Client: A tyrosine on a loop marks the edge of this site, beside a largely hydrophobic sheet. The target is small ribosomal subunit protein bS6 from Chloroflexota: MRTYEVVYIVQSDLDEEALTAFSERIQNVITANGGEIVKVDSMGRRRLAYPIQKRQAGYYMLMHARMERPAILEMERALRLSEDVLRYIVVRLDEVEPVEESVGEPVEEPFEAPVIEEPEESSEVAEEE

My starting minibinder is: MEELKKYLREREEEEKALLVKDEKTGYYRFYFEVDEEEIKKRFGKKIPDPGLMYAVGGAKTKEEIIEKAAELLNKILQ

Folding the sequences together gives this model.
């Protein structure tokens, strides 16, 4: 089993109780599939680099979990299916070797691509050209 | 390269990115997103898959982790 760092951004519409409940649900998915939770931190509300679904901010959640592939797949599935998760990234941690680089999409398949919910972007305000 | 590092420092300072220090190893990890429009305007480059979050690690100082993030971003930009 390897330790993973999972960072995900939850829309800021959720209050603290909803954030906690969502976090617990993700943790339960992990443990139900043979994983172990090591650590969970709320990194607080932060501005997004650009608007996601018309939101300028989201809550960053950070979690460490020991997982095998089944738990990883089910966790990623739960994150992708949730309408409250704007983005996530899963980084494998080694005890001695630091992570070099990672890109934050699911490695298995781009399941979420069409449902990021590009909101009705303001296409009516598209550049005049 | 200095321009990419400046961009990334701005993101971290404005709390638009997440810098984490691993207390067990002492290494930093840096999670960031890039603004497609700003990258296009500032660097004349394109991001192949907008909307991703990126991560870099393996650095013991904040300056090193920013440099690694700039190197990654430089490889991504088209």
């Amino acid at each position: 089993m390897r330790t993973y760092e999972v960072v995900y951004i939850v829309q800021s519409d959720l209050d603290e109780e909803a954030l906690t409940a969502f976090s617990e649900r993700i943790q339960n998915v992990i443990t139900a599939n043979g994983g172990e939770i090591v650590k969970v931190d709320s990194m607080g509300r932060r501005r997004l680099a650009y608007p996601i679904q018309k939101r300028q901010a989201g809550y960053y959640m950070l979690m460490h979990a020991r997982m095998e592939r089944p738990a990883i797949l089910e966790m990623e599935r739960a994150l992708r299916l949730s309408e409250d998760v704007l983005r996530y990234i899963v980084v494998r941690l080694d005890e001695v070797e630091p992570v070099e680089e990672s890109v934050g999409e699911p490695v298995e398949e781009p399941f979420e691509a069409p449902v990021i919910e590009e909101p009705e972007e303001s296409s009516e305000v598209a550049e005049e050209e | 390269m200095e321009e990419l590092k400046k961009y990334l420092r701005e993101r971290e300072e404005e709390e638009k990115a997440l810098l984490v220090k691993d207390e067990k190893t002492g290494y930093y990890r840096f999670y960031f997103e890039v603004d497609e429009e700003e990258i296009k305007k500032r660097f004349g480059k394109k991001i192949p898959d907008p909307g991703l979050m990126y991560a870099v690690g393996g650095a013991k100082t904040k300056e090193e982790i920013i440099e690694k993030a700039a190197e990654l971003l430089n490889k991504i930009l088209q």

Consultant: Every structure and effect I describe is a model's prediction, untested by experiment. Each design makes replacements in the incumbent, the best binder so far, and is compared with it.

Client: What does L18S do? Leu18, on the binder's first strand, rests against target Met43 and Tyr60.

Consultant: Predicted binding is far weaker, and no reliable pose emerges. Serine is probably too small and polar to cover that hydrophobic patch.

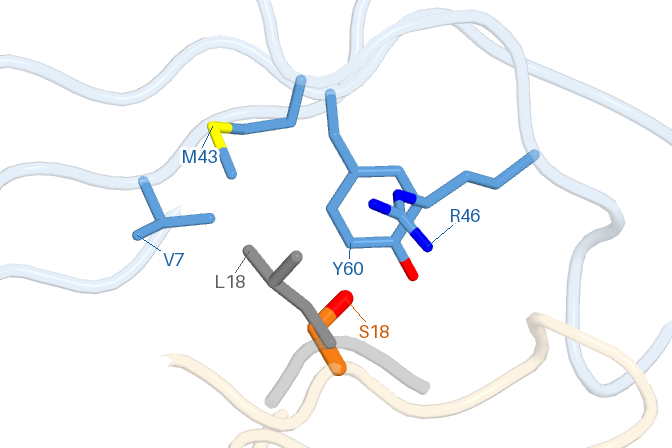
L18S near target Met43 and Tyr60, with the old side chain gray, the new one orange and target residues blue. In every panel, a dashed line is a polar contact in that particular model; the discussion ignores those that don't recur across predictions.

Client: And Y31A? Tyr31, on the second strand, hydrogen-bonds to target Glu5 and lies across Val7, Ile89 and Val91.

Consultant: The calculation strongly disfavors it and cannot place the binder with confidence. Alanine presumably forfeits both the ring's packing and the hydroxyl's bond.

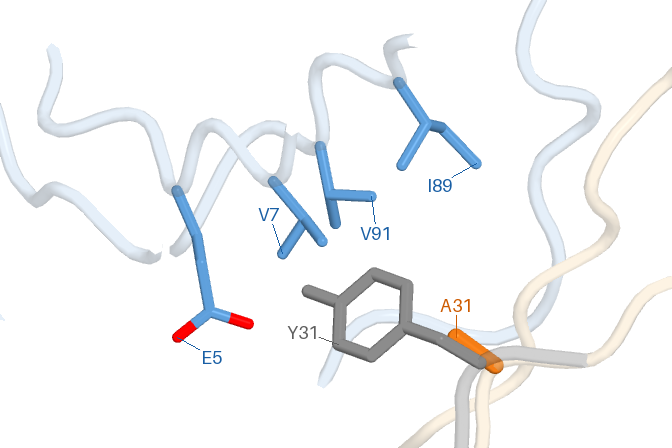
Y31A with target Glu5, Val7, Ile89 and Val91.

Client: What about L18F with L52I? Leu18 covers target Met43 and Tyr60, while Leu52, in a binder loop, touches target Val103 and Glu105.

Consultant: This design is predicted to bind more weakly, with an uncertain pose. Phenylalanine may fit the patch less well, but either replacement could be responsible.

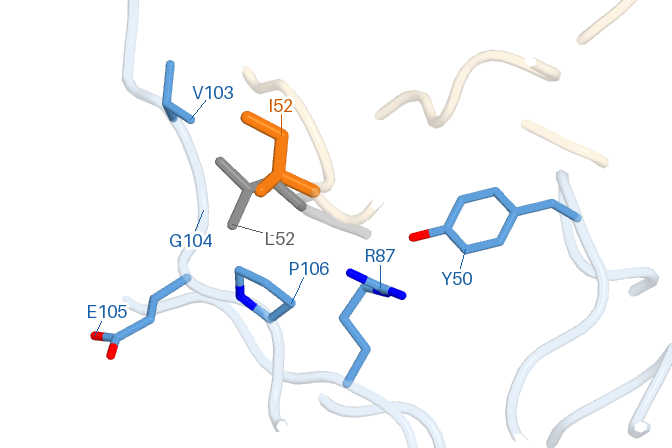
L52I near target Val103 and Glu105.

Client: Does T25S matter? Loop residue Thr25 has no lasting target contact.

Consultant: Predicted binding is about the same. Ser25 meets target Glu97, while the binder shifts, gaining contact with target Pro110 and losing packing on Val103 and a salt bridge to Glu101. These changes may cancel.

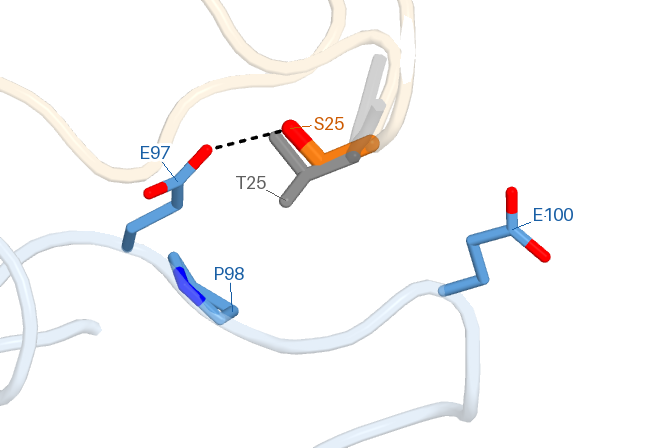
T25S beside target Glu97, Pro98 and Glu100.

Client: How about K16Y with G57R? Loop residue Lys16 touches target Arg47 and Ala49; Gly57, on the third strand, shares a backbone hydrogen bond with target Val99.

Consultant: The modelled interaction hardly changes in strength. Tyr16 keeps only target Arg47. In an altered pose, Arg57 touches target Val91, bonds to Arg92's backbone and pairs with Asp94, and binder Glu33 pairs with target Arg87. The gains perhaps just offset the losses.

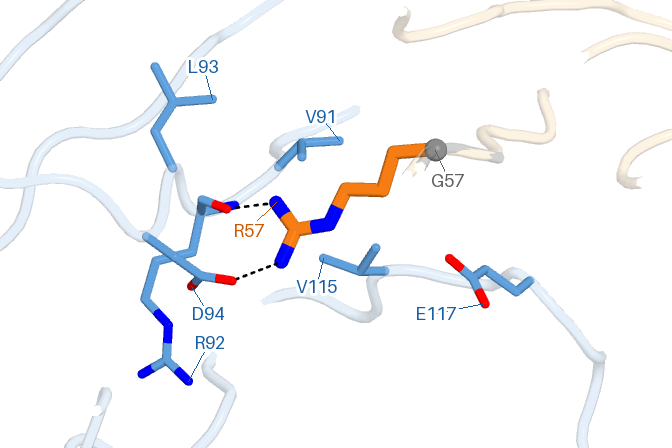
G57R with target Val91, Arg92 and Asp94.

Client: And L18A with A55E? Leu18 meets target Met43 and Tyr60; the backbone of third-strand Ala55 bonds to target Ser102.

Consultant: Predicted binding is much weaker, with no dependable pose. Shrinking Leu18 could explain it, as with serine, though the added charge may contribute.

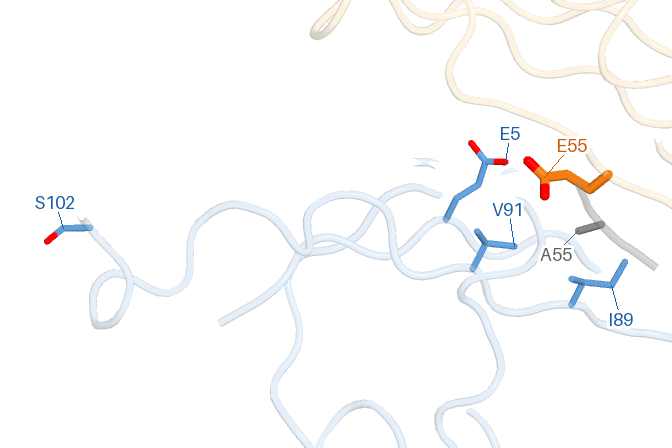
A55E near target Glu5, Ile89, Val91 and Ser102.

Client: Suppose K16A, L18K and E33A come together. On the target, the lysine touches Arg47 and Ala49, the leucine Met43 and Tyr60, and the loop glutamate Tyr50.

Consultant: That is heavily disfavored by the calculation, and the pose is unresolved. A charge on Leu18's hydrophobic footprint is a plausible cause, though not an isolated one.

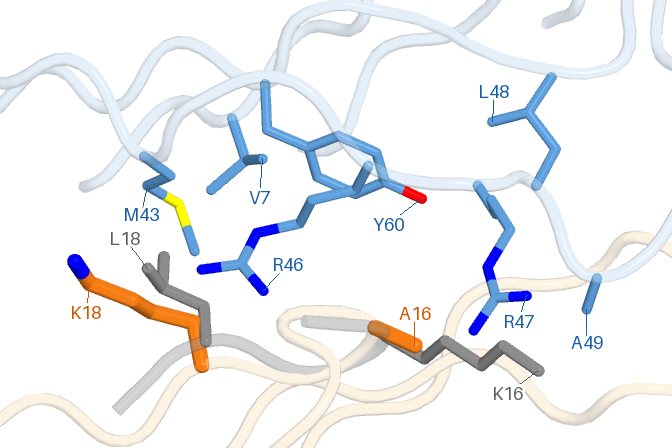
L18K and K16A with target Met43, Arg47, Ala49 and Tyr60.

Client: What of D35Y with M53H, both in loops? Asp35 touches target Tyr50. Met53 lies against target Ile9, Arg87 and Ile89, with a backbone bond to Gly104.

Consultant: The modelled interaction gets far weaker, leaving no trustworthy pose. Histidine may be too polar for those isoleucines, or the new tyrosine too bulky.

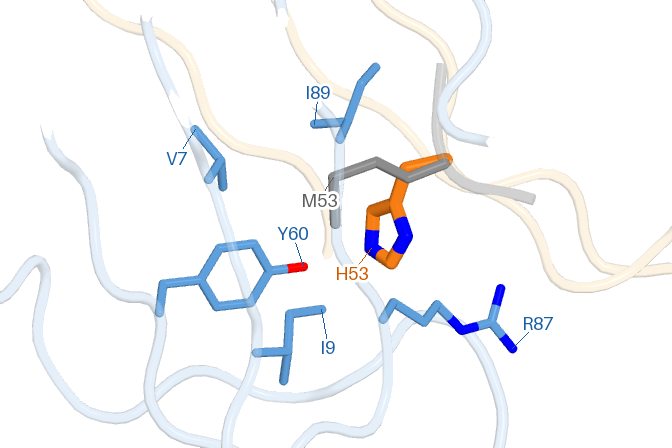
M53H among target Ile9, Arg87 and Ile89.

Client: How does E33M with L52A fare? Glu33 touches target Tyr50, and Leu52 touches target Val103 and Glu105.

Consultant: It is predicted to bind more tightly and becomes the incumbent. Met33 reaches target Ile9, Tyr50, Ile52 and Arg87, while Ala52 holds no steady contact. As the binder moves, its Ala17 backbone bonds to target Arg46, it loses the salt bridge to target Glu101, and its Lys16 and Asp22 approach like charges, target Arg47 and Glu97. Methionine's flexible, nonpolar chain probably suits that hollow, though the two replacements cannot be separated.

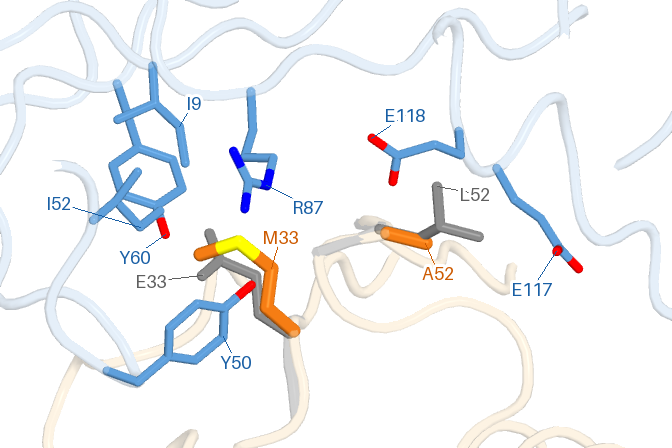
E33M and L52A with target Ile9, Tyr50, Ile52 and Arg87.

Client: And R11N? Arg11, in the first helix, has no steady partner on the target.

Consultant: The calculation favors it, so it joins the incumbent. Asn11 has no partner either, but binder Lys16 no longer sits close to target Arg47. Reduced repulsion might help; direct contacts do not explain the gain.

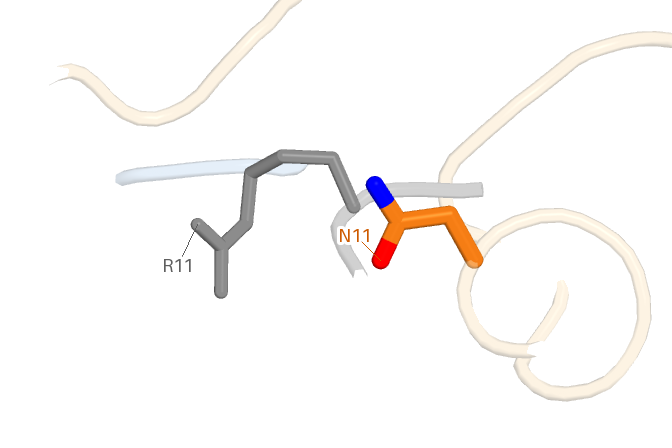
R11N, with no target residue near enough to draw.

Client: What about P48A with L72K? Loop residue Pro48 lacks steady contacts, and Leu72, in the third helix, now grazes target Pro110.

Consultant: Predicted binding is essentially unchanged. The pose moves, but neither new residue engages the target, suggesting both are peripheral.

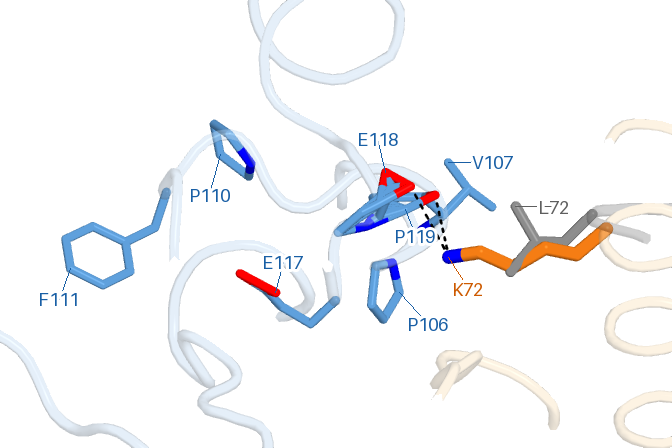
L72K near target Pro110 and Phe111.

Client: And L72K with D35S and D49N? Leu72 brushes target Pro110, Asp35 touches target Tyr50, and loop residue Asp49 has no regular contact.

Consultant: The calculation is indifferent, so the incumbent stays. Ser35 still touches target Tyr50, and the other two make no lasting contact. That packing apparently needs no negative charge.

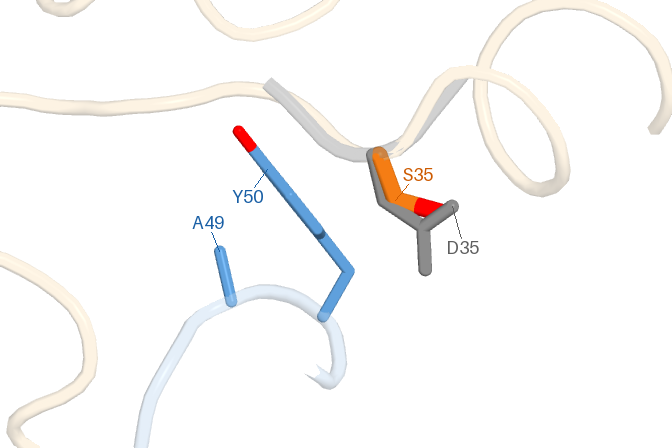
D35S beside target Ala49 and Tyr50.

Client: What if D35S and D49N come with G51K? Asp35 meets target Tyr50, Asp49 has no partner, and the backbone of loop residue Gly51 bonds to target Arg87.

Consultant: Predicted binding is stronger, and all three enter the incumbent. In a shifted pose, Lys51 keeps the backbone bond and also lies against target Arg87; Ser35 and Asn49 behave as before. Since that pair brings no gain alongside L72K, Lys51 is the likeliest contributor.

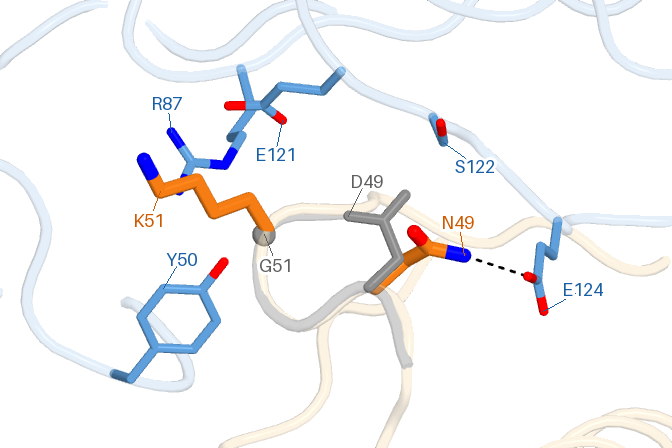
G51K and D49N with target Tyr50, Arg87 and Glu121.

Client: How about V20T, Y31F and A55G? First-strand Val20 rests on target Leu62, Tyr31 bonds to target Glu5 amid its packing, and Ala55 now skims target Ile89 and Val91.

Consultant: The modelled interaction gets weaker. The binder shifts, Thr20 only grazes target Leu62, and Phe31 keeps its packing without the hydrogen bond. Gly55 gains a backbone bond to target Ser102, which seemingly cannot make up for those losses.

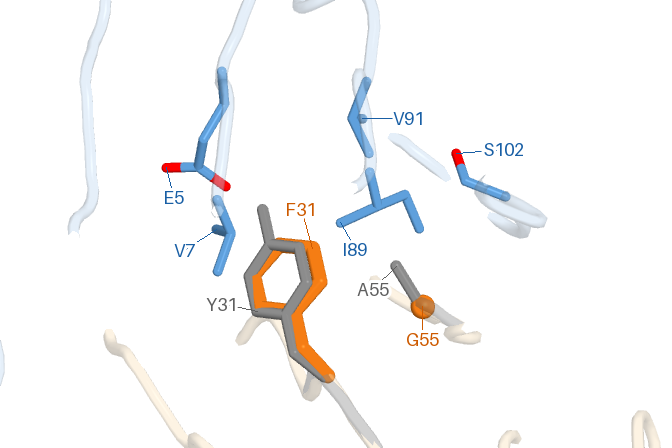
Y31F and A55G with target Glu5, Ile89, Val91 and Ser102.

Client: And K51G with G57P? Lys51 bonds to and leans on target Arg87; Gly57 now has no stable contact.

Consultant: This design is predicted to bind far more weakly. Gly51's backbone bonds to target Tyr50 and Arg87, and Pro57 brushes target Glu108, Glu109 and Phe111. As the pose changes, binder Met33 loses target Arg87, and binder Ser35 and Pro50 lose target Tyr50. Proline may distort the strand, compounding the loss of lysine.

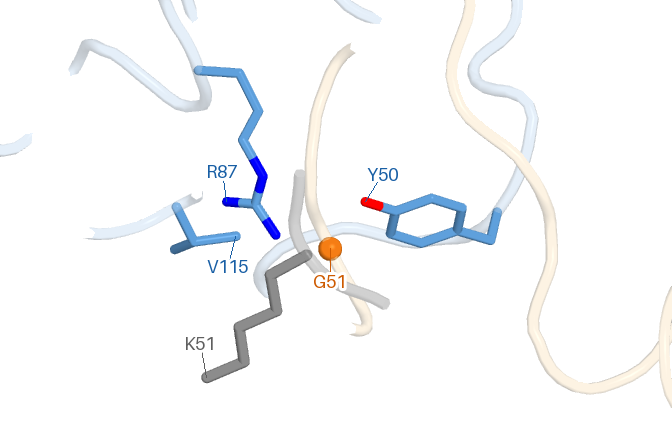
K51G near target Tyr50 and Arg87.

Client: What does K51L alone do, given the lysine's hold on target Arg87?

Consultant: It is disfavored by the calculation. Leu51 keeps both backbone bond and packing despite some movement, so the contacts do not explain it. Lysine's charge may suit the target's acidic tail.

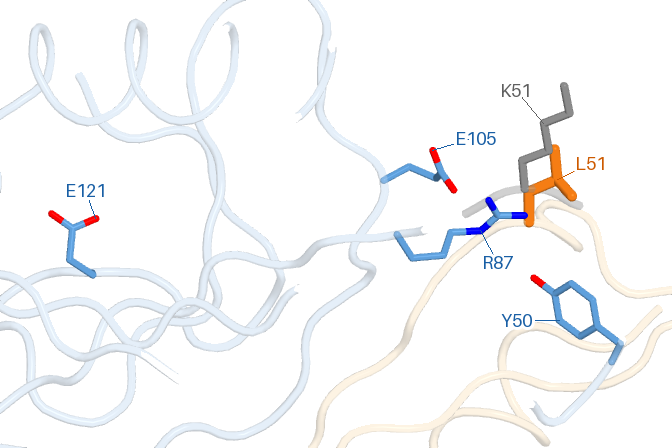
K51L with target Tyr50, Arg87, Glu105 and Glu121.

Client: And K51Y, at that same contact with target Arg87?

Consultant: Predicted binding is weaker. The binder repositions, and Tyr51 retains the backbone bond but not the packing. A rigid, uncharged ring may be a poor substitute for lysine.

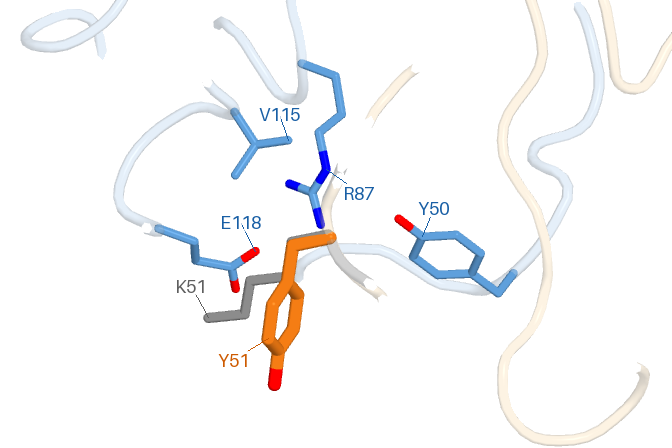
K51Y near target Tyr50 and Arg87.

Client: What about M53F? Met53 now sits against target Ile9, Tyr60 and Ile89.

Consultant: The modelled interaction is about as strong, so methionine stays. In an adjusted pose, Phe53 meets target Val7, Ile9, Arg87, Tyr88 and Ile89, but not Tyr60. The patch seems to accept either hydrophobic shape.

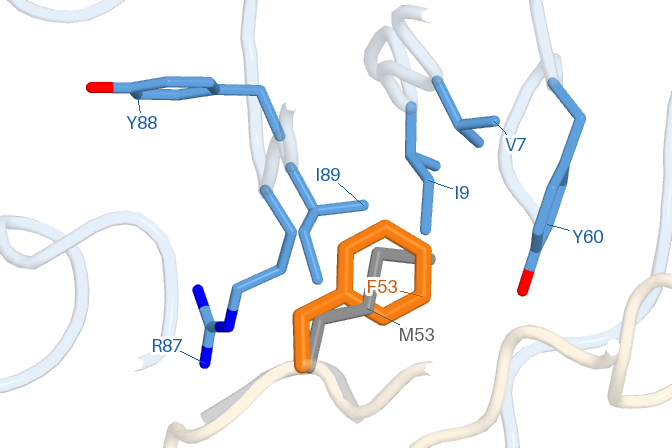
M53F among target Val7, Ile9, Tyr60, Arg87, Tyr88 and Ile89.

Client: Which design is best overall?

Consultant: The one carrying R11N, E33M, D35S, D49N, G51K and L52A, predicted to bind far more tightly than the start, with a confidently modelled interface: MEELKKYLRENEEEEKALLVKDEKTGYYRFYFMVSEEEIKKRFGKKIPNPKAMYAVGGAKTKEEIIEKAAELLNKILQ

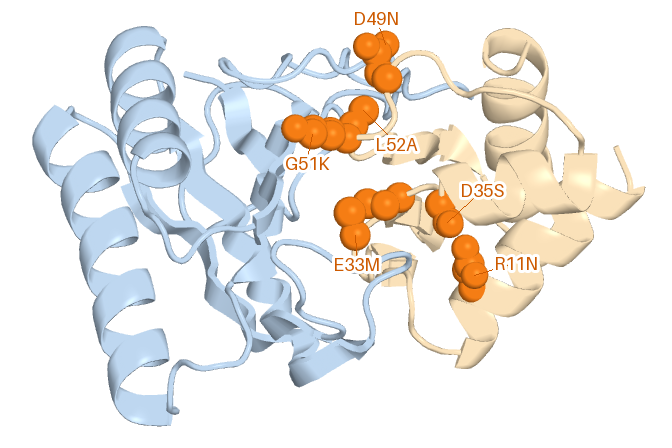
The final complex, with the target pale blue, the binder pale orange and side chains that differ from the start as orange spheres.

Client: So what does this target want from a binder?

Consultant: The predictions favor hydrophobic cover for its sheet. That means binder Leu18 on target Val7, Met43 and Tyr60; binder Tyr31 over target Val7, Ile89 and Val91, with a bond to Glu5; and methionine or phenylalanine at binder position 53, against target Ile9 and Ile89. Binder Val20 on target Leu62 and binder Arg29 paired with target Glu5 extend that face.

Around target Tyr50 and Arg87, they favor long, flexible side chains: binder Met33, which arrives together with Ala52, and Lys51 rather than leucine or tyrosine. Contacts with the target's acidic tail come and go without tracking predicted strength.

They disfavor serine at binder position 18 and alanine at 31, and every design that replaces Leu18 fares worse. Histidine at 53, proline at 57 and removal of the Tyr31 hydroxyl also look worth avoiding, though that evidence comes only from combined replacements.